# Designing a minibinder for a phage gp6-like head-tail connector protein

The target was the phage gp6-like head-tail connector protein from Aerococcaceae.

Target sequence: MNYLTPIINAKQIAESQRYGEQELPFIERLVLGAQALLYNAGAFIPDNPLCKVVVEMIVAHWLENRDSMNFDMKNVYNLPIAIRAQISSLQFFCELEKGDPS

Starting binder sequence: MSREYRMLKAVINALIGSAGQVKFWLKVIRSAGLDVDEDEFEEIADEAEDILEDAEESEDNELDEDDVLDLAEKYKDSDVVKALIKVFLKSV

Computed backbone of the complex, before any changes:
């Protein structure tokens, strides 16, 4: 469970969101920050395509709302409802992957 | 609430949150060797987007549980929802 290894490509995010190469180091840090946030919330599943979607959506949200990042980076409940709903689902899927029958 | 019902609800929540990603999900589903009707998927995604938009405009900023459950019940037997269950949970 290595949340310090990016599961999505920051260059692809920069191209899709029309950011320049100058911002790549910042976007790479946002990717890792999103992964850490999901890991701490019990929602990080690196090989799961929903997890990749959620990381990308969190990074896009932070890029568009840079003045709210400090609140959002510490607490998943401050993220938009679309992202929060998916995090809730990932939390359930993560529990299933652990094989906890209770 | 049964484990199967909780799983269906979680899949529908994830679909609602990612309703704008229909083309991505179709690609993932098809790469997993599954075949689903694109028109049916877009119909489900349109209903999911309505639920999301209502929640975004609501005072509590939460998905309406009755709307989530209604969508789940309406489409629980669809090939689209079955494919999403497999893709989200990686069951083979």
């Amino acid at each position: 469970m290595n949340y310090l290894t990016p599961i999505i490509n920051a260059k692809q995010i920069a191209e899709s969101q029309r950011y320049g190469e100058q911002e790549l180091p910042f976007i790479e840090r946002l990717v890792l920050g999103a992964q850490a946030l999901l890991y701490n919330a019990g929602a990080f599943i690196p090989d799961n395509p929903l997890c990749k979607v959620v990381v990308e959506m969190i990074v896009a949200h932070w890029l568009e709302n840079r003045d709210s990042m400090n609140f959002d980076m510490k607490n998943v409940y401050n993220l938009p409802i679309a992202i929060r709903a998916q995090i809730s689902s990932l939390q359930f899927f993560c529990e299933l992957e652990k094989g906890d029958p209770s | 609430m049964s484990r199967e019902y909780r799983m269906l609800k979680a899949v529908i929540n994830a679909l609602i949150g990612s309703a704008g990603q229909v083309k991505f999900w179709l690609k993932v589903i098809r790469s997993a060797g599954l075949d689903v009707d694109e028109d049916e998927f877009e119909e489900i995604a349109d209903e999911a987007e309505d639920i999301l938009e209502d929640a975004e405009e609501s005072e509590d900023n939460e998905l309406d549980e009755d709307d989530v459950l209604d969508l789940a019940e309406k489409y629980k037997d669809s090939d689209v929802v079955k494919a999403l269950i497999k893709v989200f949970l990686k069951s083979v």

All structures were computed, and whether an edit strengthened, weakened or maintained binding was likewise predicted rather than measured.

## Trial 1

The binder was edited from A to S at position 14 and L to I at position 52. A14 had rested on target L50 with a backbone hydrogen bond to S89, and L52 had packed against target A82.

The pair was predicted to destabilize the complex greatly, leaving the starting design as the incumbent. S14 kept both partners, but I52 only grazed A82. A hydroxyl beside hydrophobic L50 may have been costly, and isoleucine's early branch may have fitted less well than leucine.

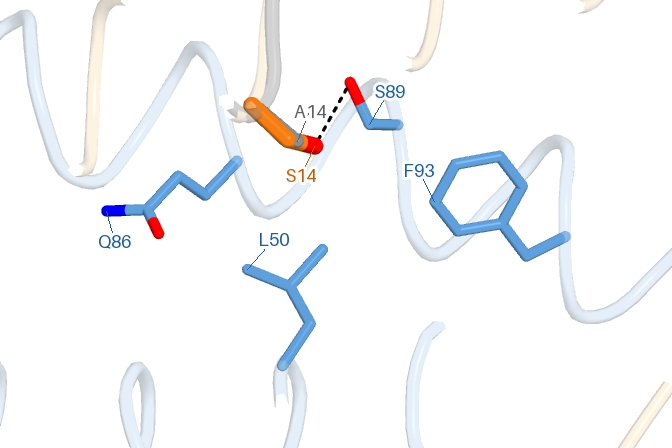
A to S at position 14 near target L50, Q86, S89 and F93, with the old side chain gray, the new one orange and target residues blue. Here and below, any dashes link polar atoms that lie close in one sampled model; only those that persist from model to model count as bonds in the text.

## Trial 2

This trial combined R to F at position 6 with L to V at position 63. R6 had lain against target F92, and L63 against target I81.

Destabilization was predicted. Both replacements kept those partners, and binder N13 gained hydrogen bonds to target A85 and S89, so the contacts did not explain the loss.

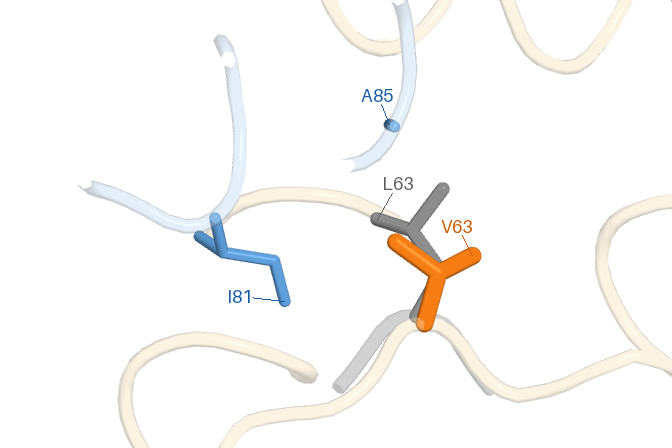
L to V at position 63, with target I81 and A85.

## Trial 3

The edits were N to F at position 13, L to F at position 52 and V to S at position 87. N13 had brushed target A85 and S89, L52 had packed on target A82, and V87 had grazed target P49.

The set was predicted to be strongly destabilizing, and no reliable binding pose emerged. The added rings might have crowded the interface, but without a trustworthy structure this was conjecture.

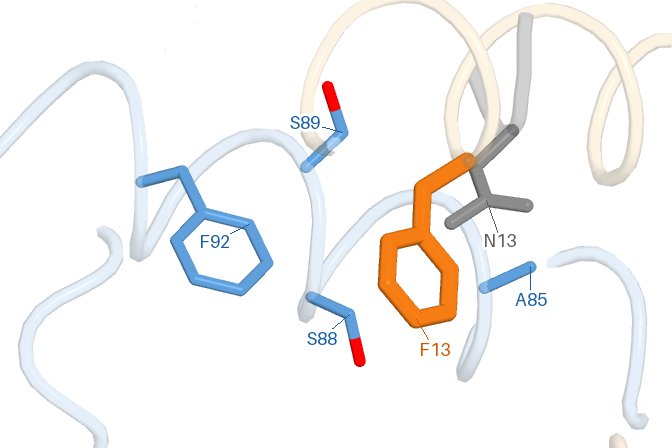
N to F at position 13, with target A85, S88, S89 and F92.

## Trial 4

The binder received K to I at position 9, E to D at position 40 and V to I at position 87. Neither K9 nor E40 had touched the target consistently, while V87 had just reached target P49.

These edits were predicted to stabilize the complex, and all were carried forward in a new incumbent. I87 packed on P49, whereas I9 and D40 still lacked stable contacts. Binder L52 and A55 also met target I81, which binder E56 left. Isoleucine's extra carbon plausibly closed a gap at the proline ring, though that edit was not tested alone.

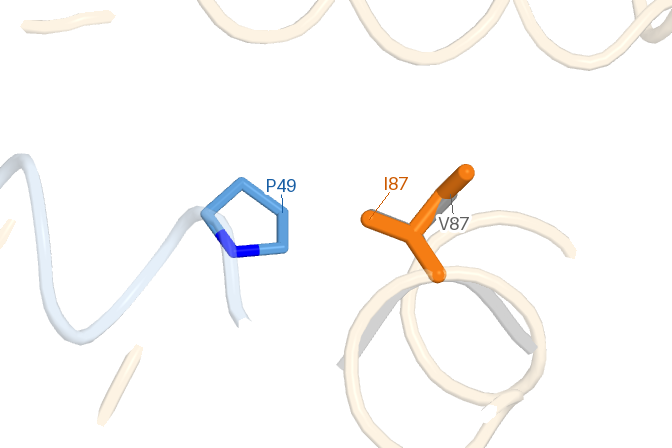
V to I at position 87, with target P49.

## Trial 5

A to P at position 10 accompanied A to F at position 14. A10 had nestled against target S89, F92 and F93, and A14 against target L50. Both had backbone hydrogen bonds to S89.

The prediction was a less stable complex. P10 lost F93, and F14 spread across target L50, V54, Q86 and S89, while binder W25, F88 and L89 each gave up a contact. Proline may have strained the first helix, or the large ring may have displaced neighbouring side chains.

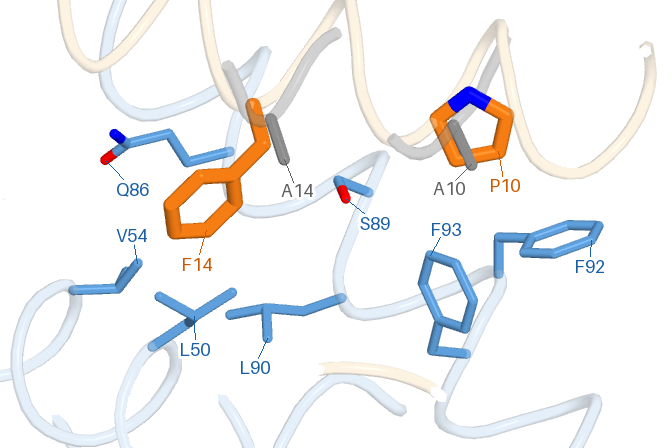
A to F at position 14 and A to P at position 10, with target L50, V54, Q86, S89, L90, F92 and F93.

## Trial 6

Here the edits were L to Y at position 52 and V to T at position 92. L52 had packed on target I81 and A82, and V92 on target L96.

A large predicted destabilization followed. Y52 retained both partners, but T92 had no lasting contact. Both edits put hydroxyls where nonpolar surfaces had met, which probably suited those patches poorly.

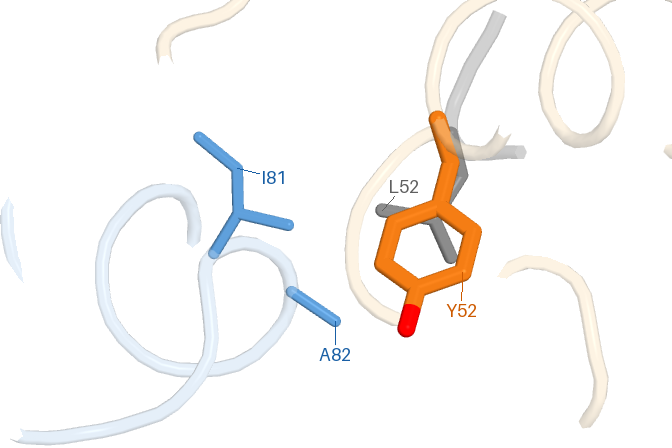
L to Y at position 52, with target I81 and A82.

## Trial 7

This trial paired A to T at position 14 with F to M at position 24. A14 had contacted target L50 and S89, and F24 had leaned on target V53.

The complex was predicted to be much less stable. T14 and M24 kept those partners, yet binder W25 lost target P49, F88 lost its backbone hydrogen bond to target N48, and L89 lost target F93. The extra bulk at position 14 may have disturbed the surrounding fit.

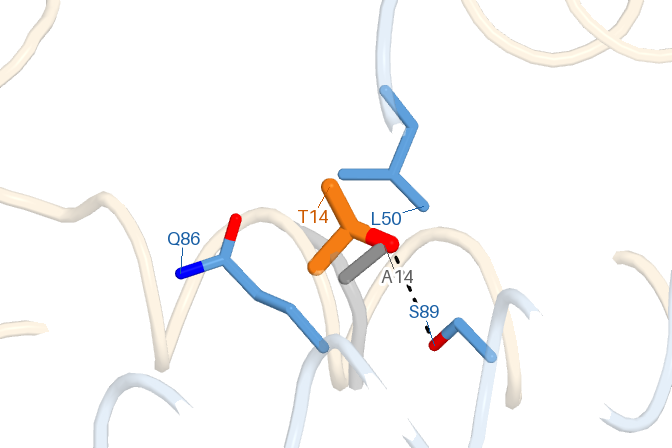
A to T at position 14, with target L50, Q86 and S89.

## Trial 8

The edits were A to L at position 10, F to S at position 24 and I to V at position 87. A10 had sat against target S89, F92 and F93, F24 against target V53, and I87 against target P49.

Together they were predicted to destabilize the complex severely. V87 still met P49, but S24 lost steady contact, L10 lost F93, and binder R6 and M7 came away from F92. Leucine may have held the first helix too far from the target's aromatic rings.

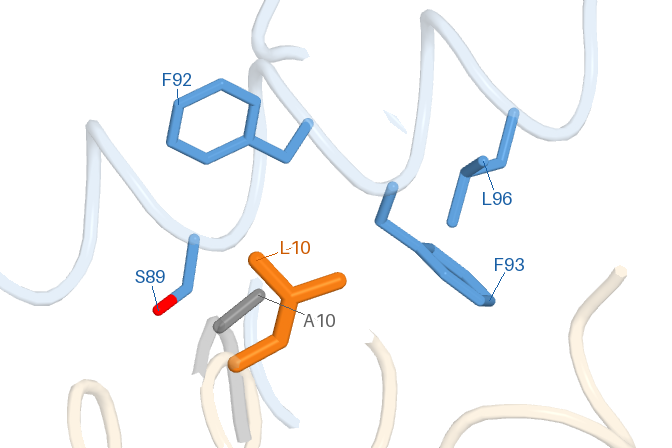
A to L at position 10, with target S89, F92, F93 and L96.

## Trial 9

R to Y at position 6 was combined with A to S at position 14. R6 had packed on target F92, while A14 had touched target L50 and hydrogen-bonded to S89 through its backbone.

Predicted stability fell sharply. The new residues preserved those contacts, but binder F88 lost its hydrogen bond to target N48, and binder L89 left target F93. As in trial 1, serine beside L50 was a suspect, though another edit again came with it.

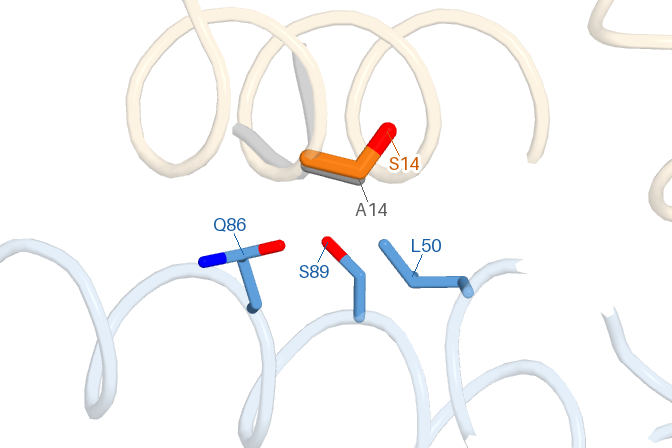
A to S at position 14, with target L50, Q86 and S89.

## Trial 10

The binder was edited from R to Q at position 6, L to Y at position 89 and S to D at position 91. R6 had touched target F92, L89 had packed on target F93, and S91 had hydrogen-bonded to target E97.

The combination was predicted to destabilize the complex. Q6 stayed on F92, Y89 shifted to target L96, which binder V92 vacated, and D91 made no persistent contact. Replacing a hydrogen-bond donor with a negative charge near E97 probably introduced repulsion.

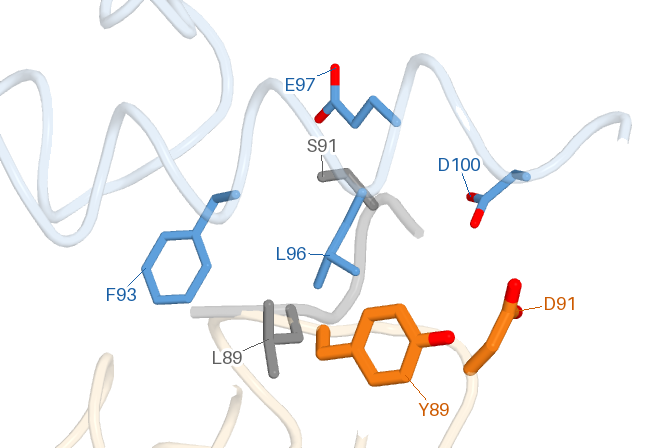
L to Y at position 89 and S to D at position 91, with target F93, L96, E97 and D100.

## Trial 11

A to P at position 10 and A to F at position 14 returned, joined by V to A at position 92. A10 had contacted target S89, F92 and F93, A14 target L50 and S89, and V92 target L96.

The predicted destabilization was large. P10 kept its partners and F14 spread out as before, but A92 left L96 and only skimmed target E97. Binder W25 and V28 both lost target P49. Since this design fared worse than trial 5 and differed only at position 92, valine's greater nonpolar reach seemed useful in this background.

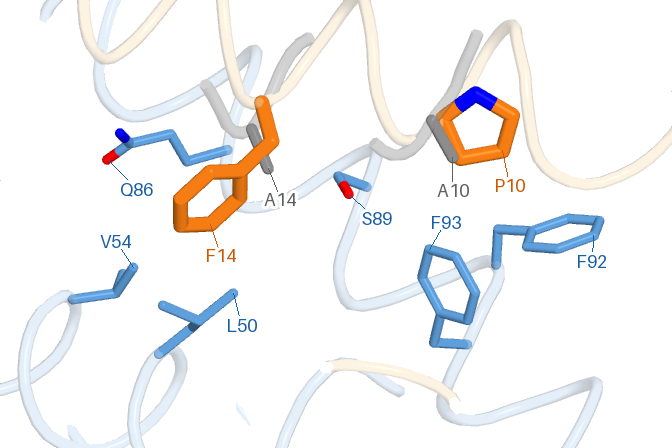
A to F at position 14 and A to P at position 10, with target L50, V54, Q86, S89, F92 and F93.

## Trial 12

The edits were M to S at position 1 and Q to L at position 21. M1 had no regular partner, and Q21, in a loop, had only brushed target V53.

A more stable complex was predicted, so both edits entered the incumbent. S1 remained without a steady contact, while L21 packed on V53. The likelier contributor was the exchange of a polar amide for a hydrocarbon side chain facing valine, although the edits were not separated.

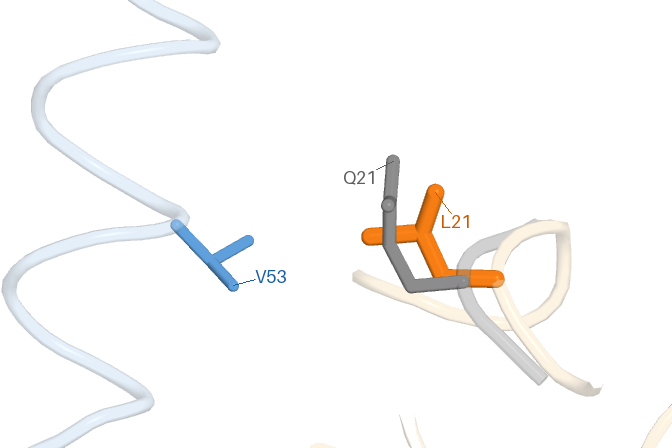
Q to L at position 21, with target V53.

## Trial 13

This trial tested L to V at position 52 with I to D at position 87. In the incumbent, L52 had packed on target I81 and A82, while I87 had touched target P49 only lightly.

The pair was predicted to be heavily destabilizing. V52 scarcely reached I81, D87 had no stable partner, and binder W25 lost target P49 and V53. Valine was probably too short, and a carboxylate ill suited to the nonpolar patch around P49.

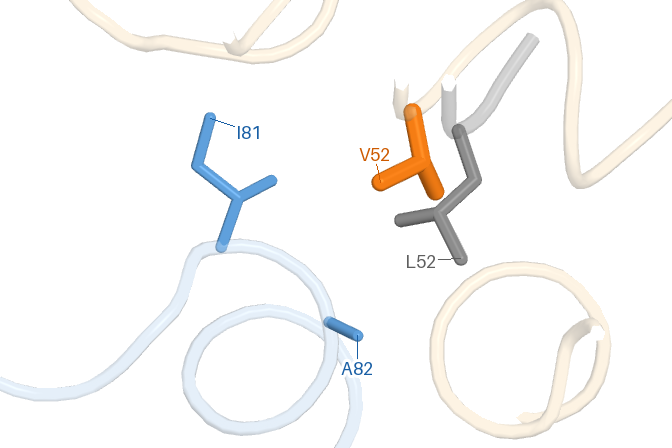
L to V at position 52, with target I81 and A82.

## Trial 14

The binder received L to F at position 21, F to M at position 88 and L to I at position 89. L21 had packed on target V53. F88 had lain on target L50 and F93 with a backbone hydrogen bond to N48, and L89 had also touched F93.

The edits were predicted to stabilize the complex, and this design became the incumbent. F21 covered target V53, E56 and M57. M88 kept N48 and F93 but released L50, and I89 stayed on F93. Binder F24 and I87 settled on target P49, while A14 lost its S89 hydrogen bond and V92 left target L96. The broad ring at position 21 plausibly buried more surface, but the credit belonged to the set.

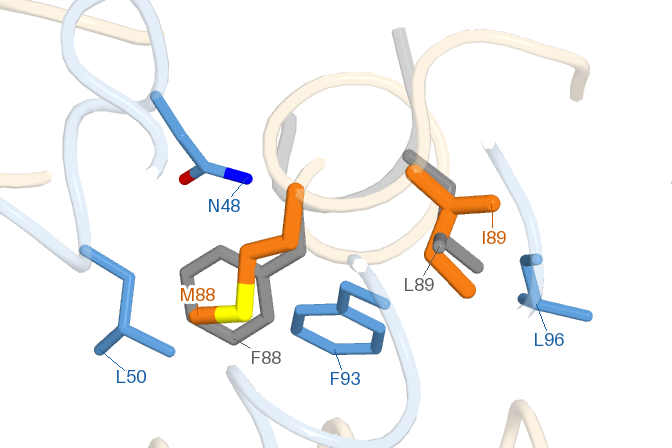
F to M at position 88 and L to I at position 89, with target N48, L50, F93 and L96.

## Trial 15

The edits were A to S at position 14, F to L at position 24 and L to I at position 63. A14 had packed on target L50, F24 on target P49 and V53, and L63 on target I81.

Predicted stability dropped steeply. S14 added a hydrogen bond to target Q86, but binder G17 lost its own to that residue. L24 kept only V53, I63 stayed on I81, and binder F21 and W25 lost V53 and P49 respectively. Serine may simply have traded hydrogen bonds while nearby packing loosened.

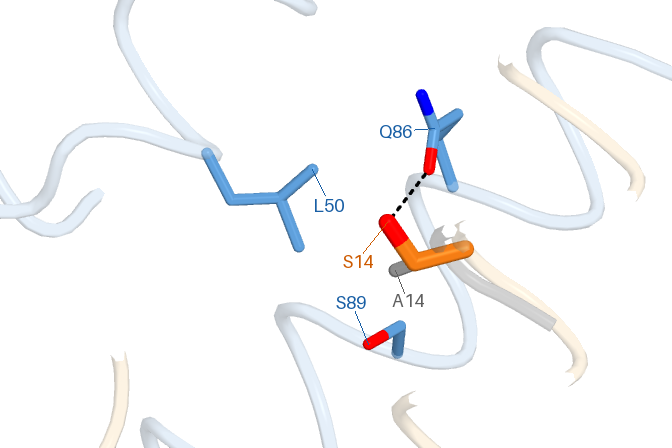
A to S at position 14, with target L50, Q86 and S89.

## Trial 16

R to I at position 6 came with F to Y at position 21. R6 had rested on target F92, and F21 on target V53, E56 and M57.

These edits were predicted to destabilize the complex. I6 retained F92, but Y21 lost E56. Binder M88 also lost its hydrogen bond to target N48, and binder I89 left target F93. The tyrosine hydroxyl may have shifted the ring, though the edit at position 6 could equally have contributed.

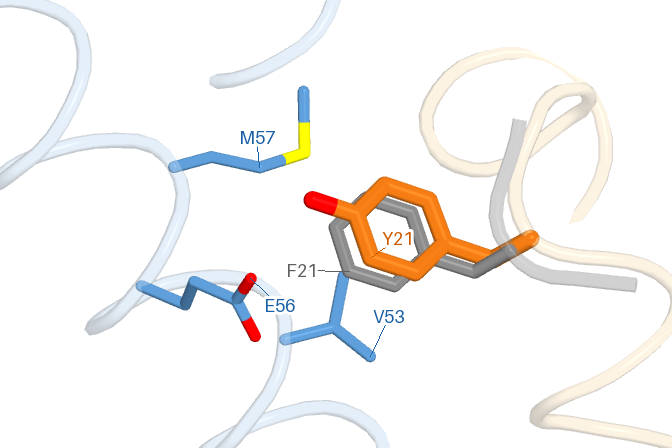
F to Y at position 21, with target V53, E56 and M57.

## Trial 17

This trial combined R to L at position 3 with F to V at position 24. R3 had packed on target L96 and formed a salt bridge with D100, while F24 had covered target P49 and V53.

Predicted stability was essentially unchanged, and the incumbent was retained. L3 moved to target P101, and V24 only grazed V53. Binder R6 gained a hydrogen bond to the backbone of target S102, and binder M88 reached target L50. Either these gains offset the losses, or the salt bridge and ring had contributed little.

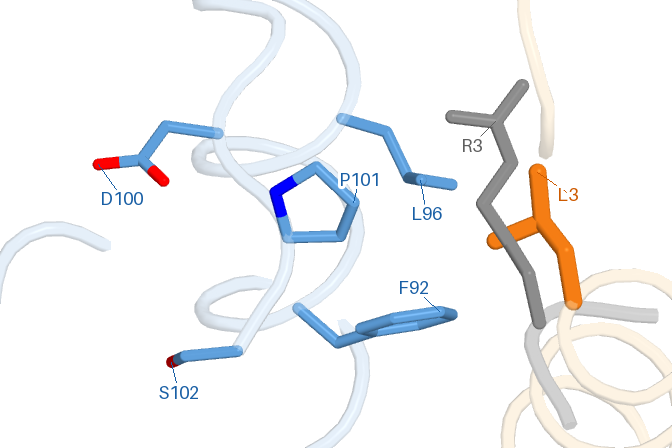
R to L at position 3, with target F92, L96, D100, P101 and S102.

## Trial 18

The edits were A to K at position 10, F to Y at position 21 and W to H at position 25. A10 had contacted target S89, F92 and F93. F21 had covered target V53, E56 and M57, and W25 target P49, L50 and V53.

A major destabilization was predicted. K10 hydrogen-bonded to target S88 but lost F93, Y21 held only M57, and H25 only V53. The new polar contact apparently could not repay the lost hydrophobic packing, including that of the broad tryptophan ring.

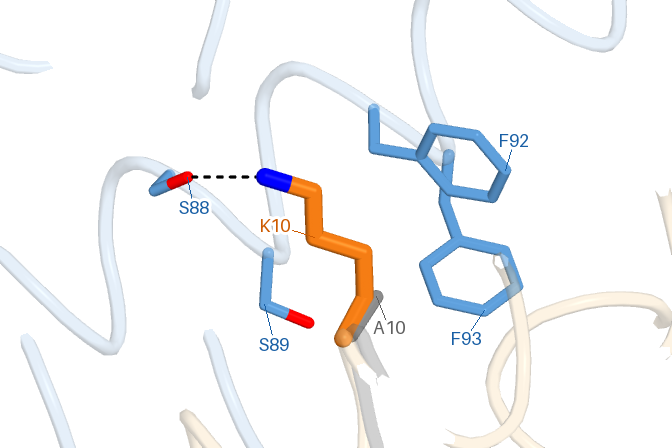
A to K at position 10, with target S88, S89, F92 and F93.

## Trial 19

The binder was edited from L to V at position 52, N to M at position 61 and E to M at position 62. L52 had packed on target A82, and N61 had hydrogen-bonded to target R84. E62 had formed a salt bridge with R84 and a hydrogen bond to target Y77.

The complex was predicted to lose stability. V52 hardly touched A82, M61 packed on target I81 but kept only the backbone hydrogen bond to R84, and M62 merely brushed I81. Methionine probably could not replace the amide and carboxylate that had complemented the positively charged arginine.

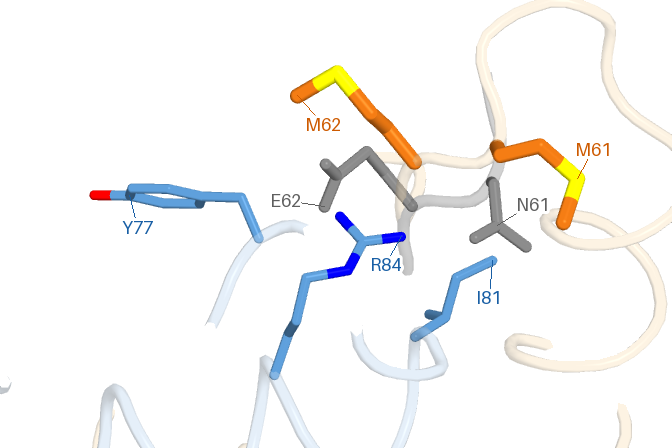
N to M at position 61 and E to M at position 62, with target Y77, I81 and R84.

## The final design and what the target wants

The best design came from trial 14. It was predicted to form a far more stable complex than the starting binder, with a confidently modelled interface. It carried M to S at position 1, K to I at 9, Q to F at 21, E to D at 40, V to I at 87, F to M at 88 and L to I at 89.

Final binder sequence: SSREYRMLIAVINALIGSAGFVKFWLKVIRSAGLDVDEDDFEEIADEAEDILEDAEESEDNELDEDDVLDLAEKYKDSDVVKALIKIMIKSV

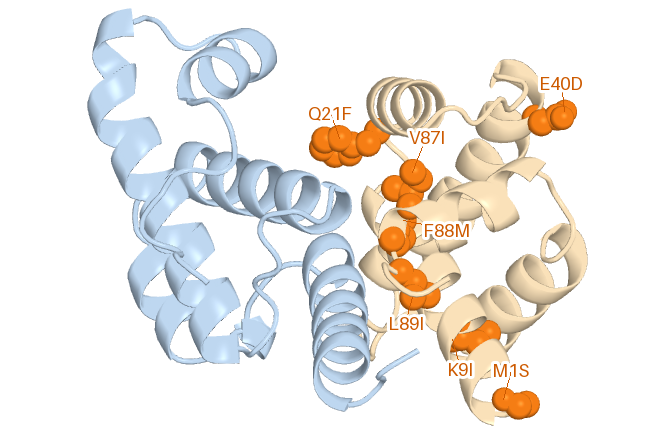
The whole final complex, with the target pale blue, the binder pale orange and side chains that differ from the start as orange spheres.

The predictions favored hydrophobic cover over target P49, L50, V53 and M57, supplied by binder F21, W25, V28 and I87. Binder F24 joined them, although its ring could be given up in one combination. Binder M88 and I89 provided nonpolar packing on target F93, and L52 and L63 did so on target A82 and I81.

Along the first helix, the predictions favored small alanines at binder positions 10 and 14, facing target S89, F92, F93 and L50. Polar partners were preferred where the target was charged, especially binder N61 and E62 at target R84. Every design replacing binder R6 also fared worse, for reasons the contacts left unclear.

Most edits were tested only in groups, so the cautions are inferences. The predictions argued against larger or polar side chains at binder positions 10 and 14, aromatic or beta-branched replacements for L52, added polarity at 21, 25 and 87, and an acidic residue at 91 near target E97.